Q: The target is DNA mismatch repair protein MutT from Schleiferiaceae: MGKRFSIRVYAIIDLDSANHILATREFYKGVEMVKFPGGGMQWGEGIFDALHRELSEELGLELYDAEQFYVYEKPIISVFDPEISVIPIYYRVYPKQSFEIRNNEILQLLPLSVSESSINLLTFENDRQAMLYYLKNFSKK

The starting antibody Fv, numbered sequentially along each chain, is: VH: EVKLVESEGGLVQPGSSMKFSCTASGFTFKYREMAWVRQVPGKGLEWVANINSNGLEIDYLDSLKSRFIISRDNAKNILYLQMSSLKSEDTATYYCARLPKKKFFRYWGQGTTLTVSS VL: DIVMTQSQKFMSTSVGDRVSVTCKASQNIYDEVAWYQQKPGQSPKALIYSASQRLSGVPDRFTGSGSGTDFTLTINNVQSEDLAYFCQQYDELPLTFGGGTKLEIK

A model of the two together, with the target as the first chain:
């Protein structure tokens, strides 16, 4: 077991009709975390495959497209495993029209308003910076 | 509905080999981590092995890793356990299981019994 | 390896009672414990994860509590069947189970 990198892919899912995007709330080792849905790429997996797998597992969601929009550039060492350096990559995702987002029994779904007031609800700095970038470049007035 | 169905068990002699299969339905098999867990008669449950969604990351109980091979066929939705050099202590009911990101066993098959006896 | 100890192998109780099944980890595992129910001749059924989080379809008469090394599954309104309960830690490999607690119901 040595030091390693984990590429983590995260999704911003725009709930345009409600001016909200989707976050998740979960507990890990007794700590509450509010974050964008997603997770680590597996060995031998492409990024789009990882997005499909993570969103299918967490939300029951299928995608027709995804668009990378942000890579967090500062170093992250996992709080829970000091041998893992994390590289977060963020995508805007486009669910298939006939698909419904379902609660995962392990994750609580949390709609966040598309506004600066929602940024501090996110637990991790990388998510906050991705949200700031999203607001600056993609939010509509 | 999530369904996990193990192949038929059997009675074999020590030193034999045996392969179990587990047919999965009701979910996207290629996106899910899978496992084998066994239950020895009169004893508790024992984790055997985990295999990630694409089959490239595998963990074994150390005492079994020289004799047991977990694998999967994502095109056929089948999980496998190949067991060789079987011993009497391998006598157990073997369960196919599916895991979420957290490493607990959310869904279980009905189990299949292996008896290793002379 | 993390040893999960269920010190009571058998517990006598009556239908309608409240019982508590305990599980002790040999080291801090935070909240990384799951609980399972197993009826005779059936496969285990997951009840609770993260010490206290009830899975979908599990009745609210099952309540999990504890953290660190000491964990409890509380069962309200015990039913008439002989049932076994197991804890399992997933803090680190190898994944390990408690030895089980069987309710003997009169």
């Amino acid at each position: 077991m040595g030091k390693r990198f984990s590429i983590r892919v995260y999704a911003i899912i725009d709930l345009d009709s409600a001016n909200h995007i989707l976050a998740t709330r979960e507990f890990y080792k007794g700590v509450e975390m509010v974050k964008f849905p997603g997770g680590g790429m597996q060995w031998g997996e492409g990024i789009f495959d990882a997005l499909h797998r993570e969103l299918s597992e967490e939300l029951g969601l299928e995608l027709y497209d995804a668009e990378q929009f942000y890579v967090y550039e500062k170093p992250i060492i996992s709080v829970f495993d000091p041998e893992i350096s994390v590289i977060p990559i963020y995508y805007r995702v486009y669910p298939k029209q006939s698909f419904e987002i379902r609660n995962n029994e392990i994750l609580q779904l949390l709609p966040l308003s598309v506004s600066e007031s929602s940024i501090n609800l996110l637990t991790f700095e990388n998510d906050r910076q991705a949200m700031l970038y999203y607001l600056k470049n993609f939010s509509k007035k | 509905e999530v369904k996990l169905v193990e192949s038929e068990g059997g009675l074999v002699q020590p030193g034999s080999s045996m392969k179990f299969s587990c047919t999965a339905s009701g979910f996207t098999f290629k996106y899910r981590e899978m496992a084998w867990v066994r239950q020895v008669p009169g004893k508790g449950l024992e984790w055997v092995a985990n295999i990630n969604s694409n089959g490239l990351e595998i963990d074994y109980l150390d005492s079994l890793k020289s004799r047991f091979i977990i694998s999967r066929d994502n095109a056929k939705n089948i999980l496998y356990l190949q067991m060789s050099s079987l011993k009497s202590e391998d006598t157990a009911t073997y369960y196919c299981a599916r895991l979420p990101k957290k490493k607990f066993f959310r869904y279980w098959g009905q189990g299949t019994t292996l008896t290793v006896s002379s | 390896d993390i040893v999960m100890t269920q010190s009571q192998k058998f517990m006598s109780t009556s239908v309608g009672d409240r019982v508590s099944v305990t599980c002790k980890a040999s080291q801090n595992i935070y909240d990384e414990v799951a609980w399972y129910q197993q009826k005779p001749g059936q496969s285990p059924k997951a009840l609770i994860y993260s010490a206290s989080q009830r899975l979908s379809g599990v009745p609210d008469r099952f309540t999990g509590s504890g953290s660190g090394t000491d964990f409890t599954l509380t069962i309200n309104n015990v039913q008439s069947e002989d049932l076994a309960y197991f804890c399992q830690q997933y803090d680190e490999l190898p994944l390990t189970f408690g030895g089980g607690t069987k309710l003997e119901i009169k």

A: All structures and binding effects here are model predictions, so experiments might show otherwise.

Q: Heavy-chain Lys101 salt-bridges target Glu54 and Glu58, while light-chain Glu32 and Asp91 meet target Lys29. What does heavy-chain K101P with light-chain E32P/D91E do to the interaction?

A: It loosens the predicted interaction greatly, leaving no reliable pose, so the starting design stays. Proline cannot replace lysine's salt bridges, which may contribute.

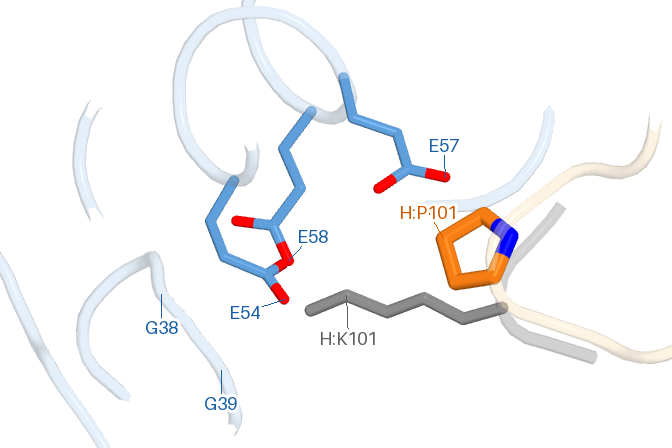
Heavy-chain K101P, old side chain gray and new orange, with target Glu54, Glu57 and Glu58 in blue. The close-ups each come from a single predicted structure, whose polar contacts are dashed; the text follows the consensus of the predictions, so the two can differ.

Q: Heavy-chain Arg32 rests against target Glu57, light-chain Tyr30 against target Lys29, and light-chain Gln53 has no steady contact. Does binding drop with heavy-chain R32F and light-chain Y30D/Q53N?

A: Yes, predicted binding drops sharply. The candidate is discarded, with no dependable structure to explain why.

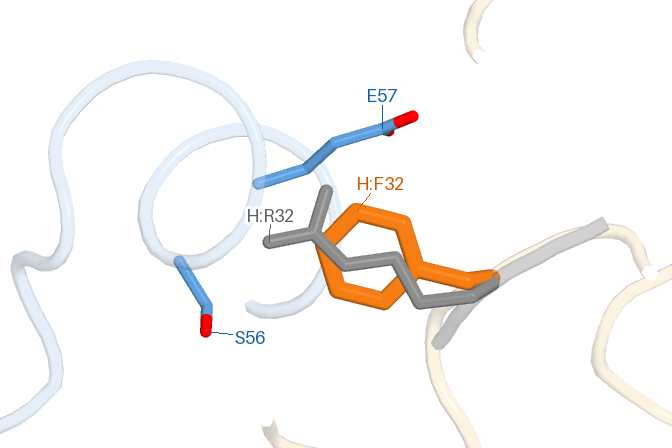
Heavy-chain R32F with target Ser56 and Glu57.

Q: Heavy-chain Tyr31 lies against target His52, Arg53 and Ser56. Heavy-chain Tyr107 grazes target Glu105, which the light-chain Ser56 backbone hydrogen-bonds. What would you expect from heavy-chain Y31I/Y107E with light-chain S56F?

A: Expect much weaker binding. The pose is uncertain and no single substitution can be blamed. The starting design stays.

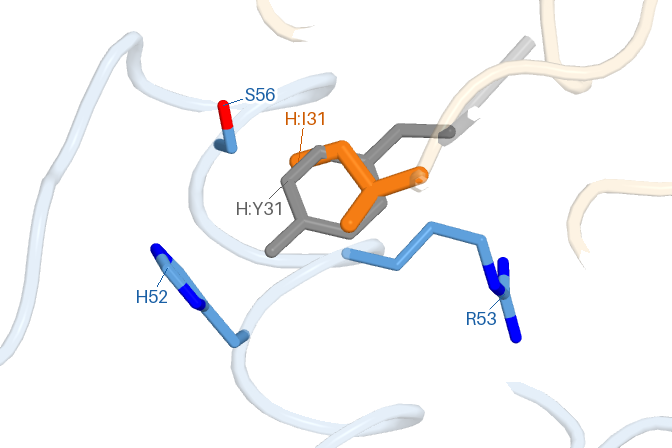
Heavy-chain Y31I with target His52, Arg53 and Ser56.

Q: Heavy-chain Ser53 hydrogen-bonds target Gln42, and heavy-chain Lys102 the target Phe27 backbone. What does heavy-chain S53P/K102R do, together with light-chain Q53N?

A: It tightens the modelled interaction, giving the best design so far. Heavy-chain Arg102 keeps the backbone bond, salt-bridges target Glu26 and lies against target Tyr28 and Ile106. Heavy-chain Pro53 touches target Gln42 and Arg53, while light-chain Asn53 makes no steady contact. Arginine's broad charged group probably helps, though its effect isn't isolated.

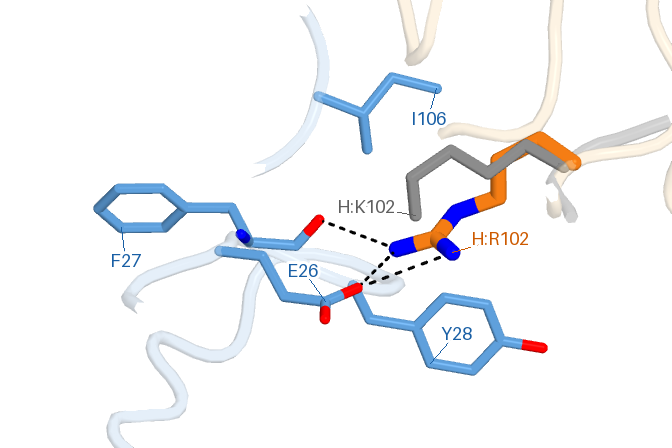
Heavy-chain K102R with target Glu26, Phe27, Tyr28 and Ile106.

Q: Heavy-chain Phe104 and light-chain Tyr49 touch target Ile106, and light-chain Asp91 salt-bridges target Lys29. Does binding drop with heavy-chain P53S/F104Y, undoing that proline, and light-chain Y49L/D91S?

A: No, predicted binding climbs, and these substitutions carry forward. Heavy-chain Ser53 regains its bond to target Gln42, light-chain Leu49 meets target Glu105, and light-chain Ser91 only brushes target Lys29. Heavy-chain Tyr104 still touches target Ile106 and adds a hydrogen bond to Glu105, so its hydroxyl may contribute.

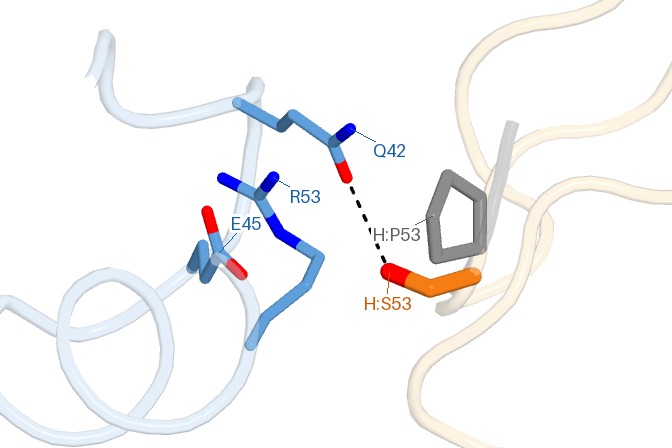
Heavy-chain P53S with target Gln42, Glu45 and Arg53.

Q: Heavy-chain Tyr31 still covers His52, Arg53 and Ser56 on a target helix. What would you expect from Y31L alone?

A: Expect stronger binding, probably; this becomes the best design so far. The leucine touches only target His52, and heavy-chain Ser53 loses its hydrogen bond, but heavy-chain Arg32 now nestles against target Ser56. A smaller residue may let its neighbour settle closer.

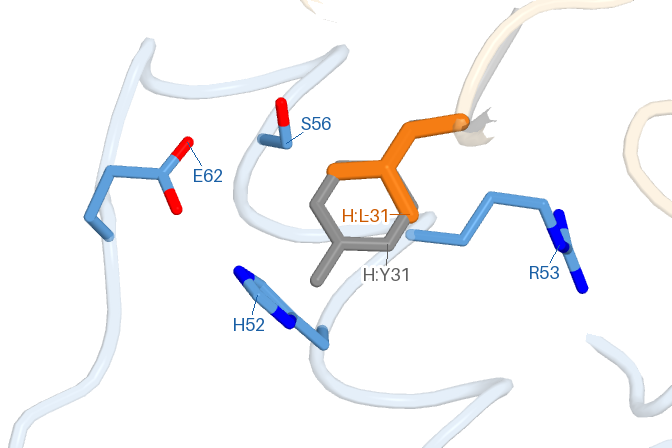
Heavy-chain Y31L with target His52, Arg53 and Ser56.

Q: Heavy-chain Asn52 now hydrogen-bonds target Gln42. Light-chain Tyr30 touches target Lys29, which light-chain Glu32 salt-bridges. What does heavy-chain N52Y with light-chain Y30D/E32W do?

A: It greatly loosens the computed interaction and is dropped. No trustworthy pose emerges, but bulky rings may fit these polar sites poorly.

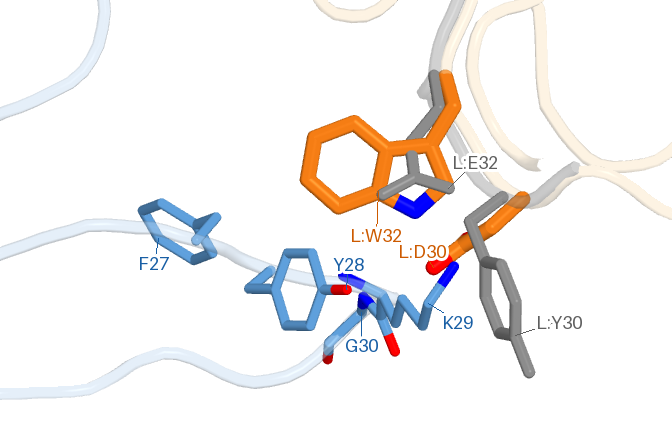
Light-chain Y30D/E32W laid onto the earlier design's pose, with target Tyr28, Lys29 and Gly30.

Q: Heavy-chain Asn52 bonds target Gln42, which heavy-chain Ser53 grazes. Heavy-chain Glu57 bonds the target Trp43 backbone, and heavy-chain Lys101 pairs with target Glu54 and Glu58. Does binding drop with heavy-chain N52D/S53Q/E57G/K101I?

A: Yes, predicted binding drops steeply, and the candidate is set aside without a reliable pose. Losing the lysine's charge is again a plausible contributor.

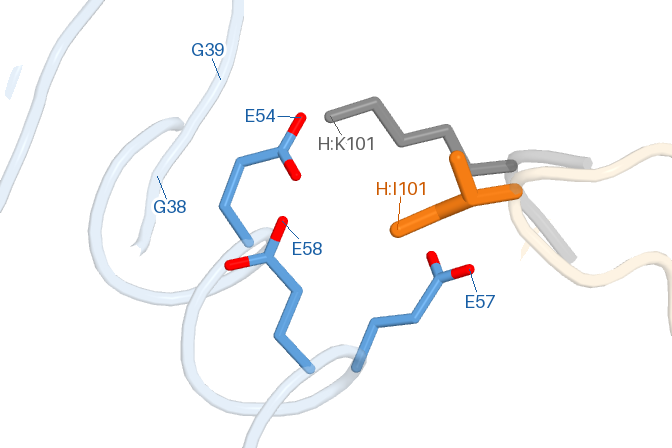
Heavy-chain K101I laid onto the earlier design's pose, with target Glu54, Glu57 and Glu58.

Q: Heavy-chain Arg32 hydrogen-bonds both the backbone and side chain of target Ser56. What would you expect from R32D?

A: Expect far weaker binding, so arginine stays. The pose is unresolved, but aspartate is probably too short for those bonds and repelled by the helix's glutamates.

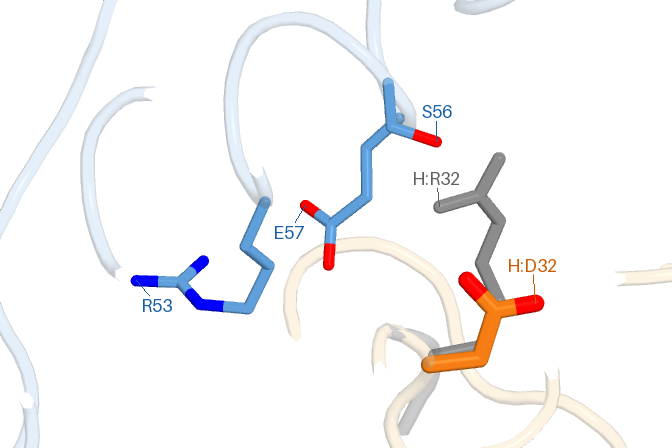
Heavy-chain R32D with target Arg53, Ser56 and Glu57.

Q: Heavy-chain Leu31, Arg32 and Asn52 contact target His52, Ser56 and Gln42, respectively. What does L31I/R32I/N52S do?

A: It loosens the predicted interaction severely and isn't kept. Heavy-chain Ile31 reaches target His52 and Arg53, but heavy-chain Ile32 and Ser52 only skim the target. Their lost hydrogen bonds probably outweigh the added packing.

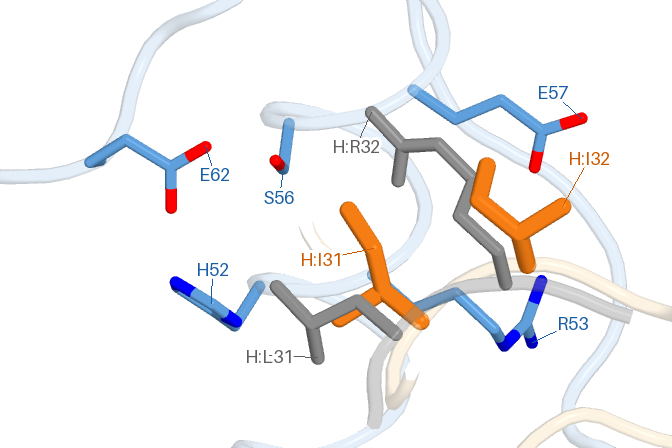
Heavy-chain L31I/R32I with target His52, Arg53, Ser56 and Glu57.

Q: Heavy-chain Pro100 grazes target Glu57, heavy-chain Tyr104 holds target Glu105 and Ile106, and light-chain Tyr30 and Ser91 meet target Lys29. Does binding drop with heavy-chain P100L/Y104F and light-chain Y30D/S91D?

A: Yes, modelled binding drops, so the best design so far stands. Heavy-chain Leu100 touches target Glu57 and Ile106, and both new light-chain aspartates contact target Lys29, Asp91 through a salt bridge. However, heavy-chain Phe104 has no steady contact, and heavy-chain Arg102 loses target Glu26, Phe27 and Tyr28. Replacing proline may reshape this loop, CDR-H3.

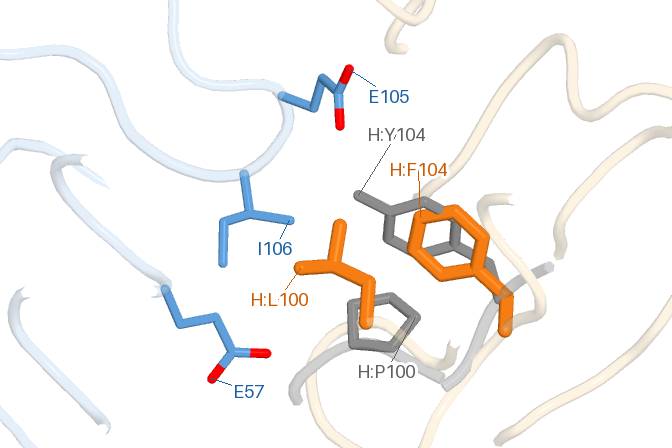
Heavy-chain P100L/Y104F with target Glu57, Glu105 and Ile106.

Q: Heavy-chain Glu57 engages target Gln42 and Trp43, light-chain Glu32 pairs with target Lys29, and light-chain Leu49 now just brushes target Glu105 and Ile106. What does heavy-chain E57Y with light-chain E32L/L49F do?

A: It greatly loosens the predicted interaction and is discarded. Light-chain Leu32 lies against target Tyr28 and Lys29, and light-chain Phe49 against target Glu105 and Ile106, but heavy-chain Tyr57 finds no steady partner. Nonpolar contact apparently cannot replace the glutamates' polar bonds.

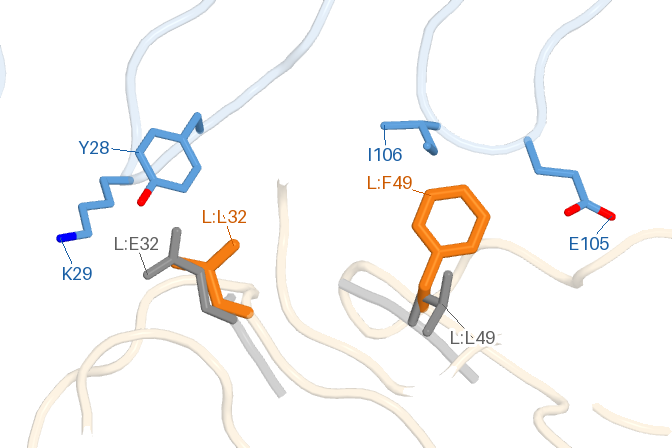
Light-chain E32L/L49F with target Tyr28, Lys29, Glu105 and Ile106.

Q: Both glutamates keep their partners, then, with heavy-chain Ser53 grazing target Gln42 and light-chain Tyr30 against target Lys29. What would you expect from heavy-chain S53A/E57K with light-chain Y30F/E32G?

A: Expect much weaker binding, so nothing carries forward. Heavy-chain Ala53 and light-chain Phe30 behave much like their predecessors, but heavy-chain Lys57 and light-chain Gly32 lose steady contact, again suggesting that one or both glutamates matter.

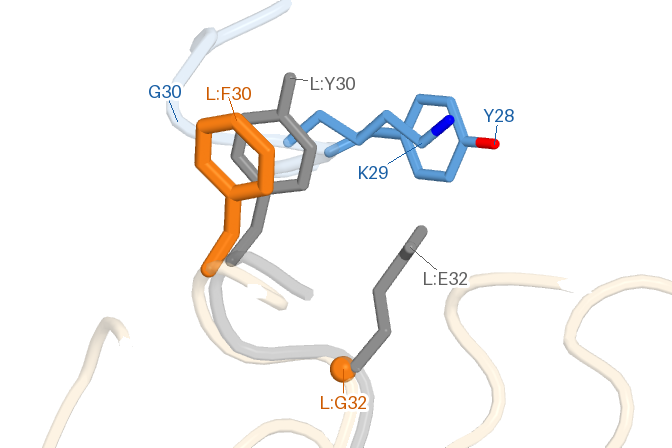
Light-chain Y30F/E32G with target Tyr28, Lys29 and Gly30.

Q: Heavy-chain Thr28 skims target Glu62, while heavy-chain Arg32 and Asn52 bond target Ser56 and Gln42. Does binding drop with heavy-chain T28D/R32Y/N52G?

A: Yes, predicted binding drops sharply. Heavy-chain Tyr32 bonds target Ser56 and touches target Glu57, but lacks arginine's charge and backbone bond. Heavy-chain Asp28 has no steady contact, and heavy-chain Gly52 hardly reaches target Gln42. These losses may act together.

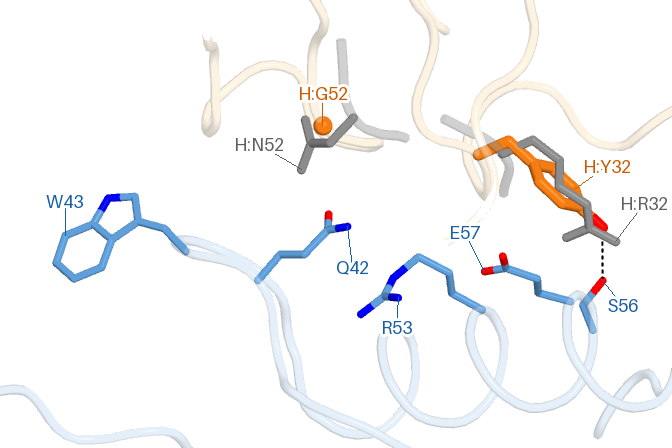
Heavy-chain R32Y/N52G with target Gln42, Trp43, Ser56 and Glu57.

Q: Which design is best overall?

A: The one carrying heavy-chain Y31L/K102R/F104Y and light-chain Y49L/Q53N/D91S. It is predicted to bind far better than the start, with a confidently modelled interface: VH: EVKLVESEGGLVQPGSSMKFSCTASGFTFKLREMAWVRQVPGKGLEWVANINSNGLEIDYLDSLKSRFIISRDNAKNILYLQMSSLKSEDTATYYCARLPKRKYFRYWGQGTTLTVSS VL: DIVMTQSQKFMSTSVGDRVSVTCKASQNIYDEVAWYQQKPGQSPKALILSASNRLSGVPDRFTGSGSGTDFTLTINNVQSEDLAYFCQQYSELPLTFGGGTKLEIK

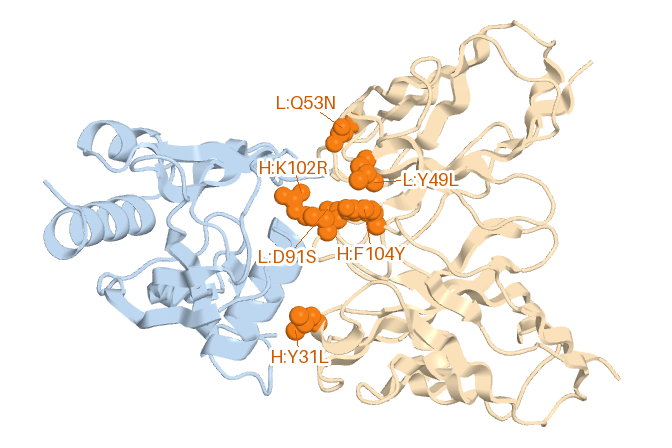
The final complex, target pale blue and binder pale orange, with side chains that differ from the start as orange spheres.

Q: What does this target want from a binder?

A: The predictions favor positive charges facing its glutamates: heavy-chain Lys101 at target Glu54 and Glu58, heavy-chain Arg102 at target Glu26, and heavy-chain Arg106 at target Glu105, where heavy-chain Tyr104 adds a hydrogen bond. Single substitutions give the clearest evidence, favoring leucine over tyrosine at heavy-chain 31 and arginine over aspartate at heavy-chain 32, both against the helix.

Elsewhere they favor polar partners: heavy-chain Asn52 and Glu57 for target Gln42 and Trp43, and acidic light-chain Glu32 for target Lys29, supported by light-chain Tyr30 and Ser91. They disfavor removing the charge at heavy-chain 32 or 101, or trading polar bonds for nonpolar bulk, though most of that evidence comes from combined substitutions.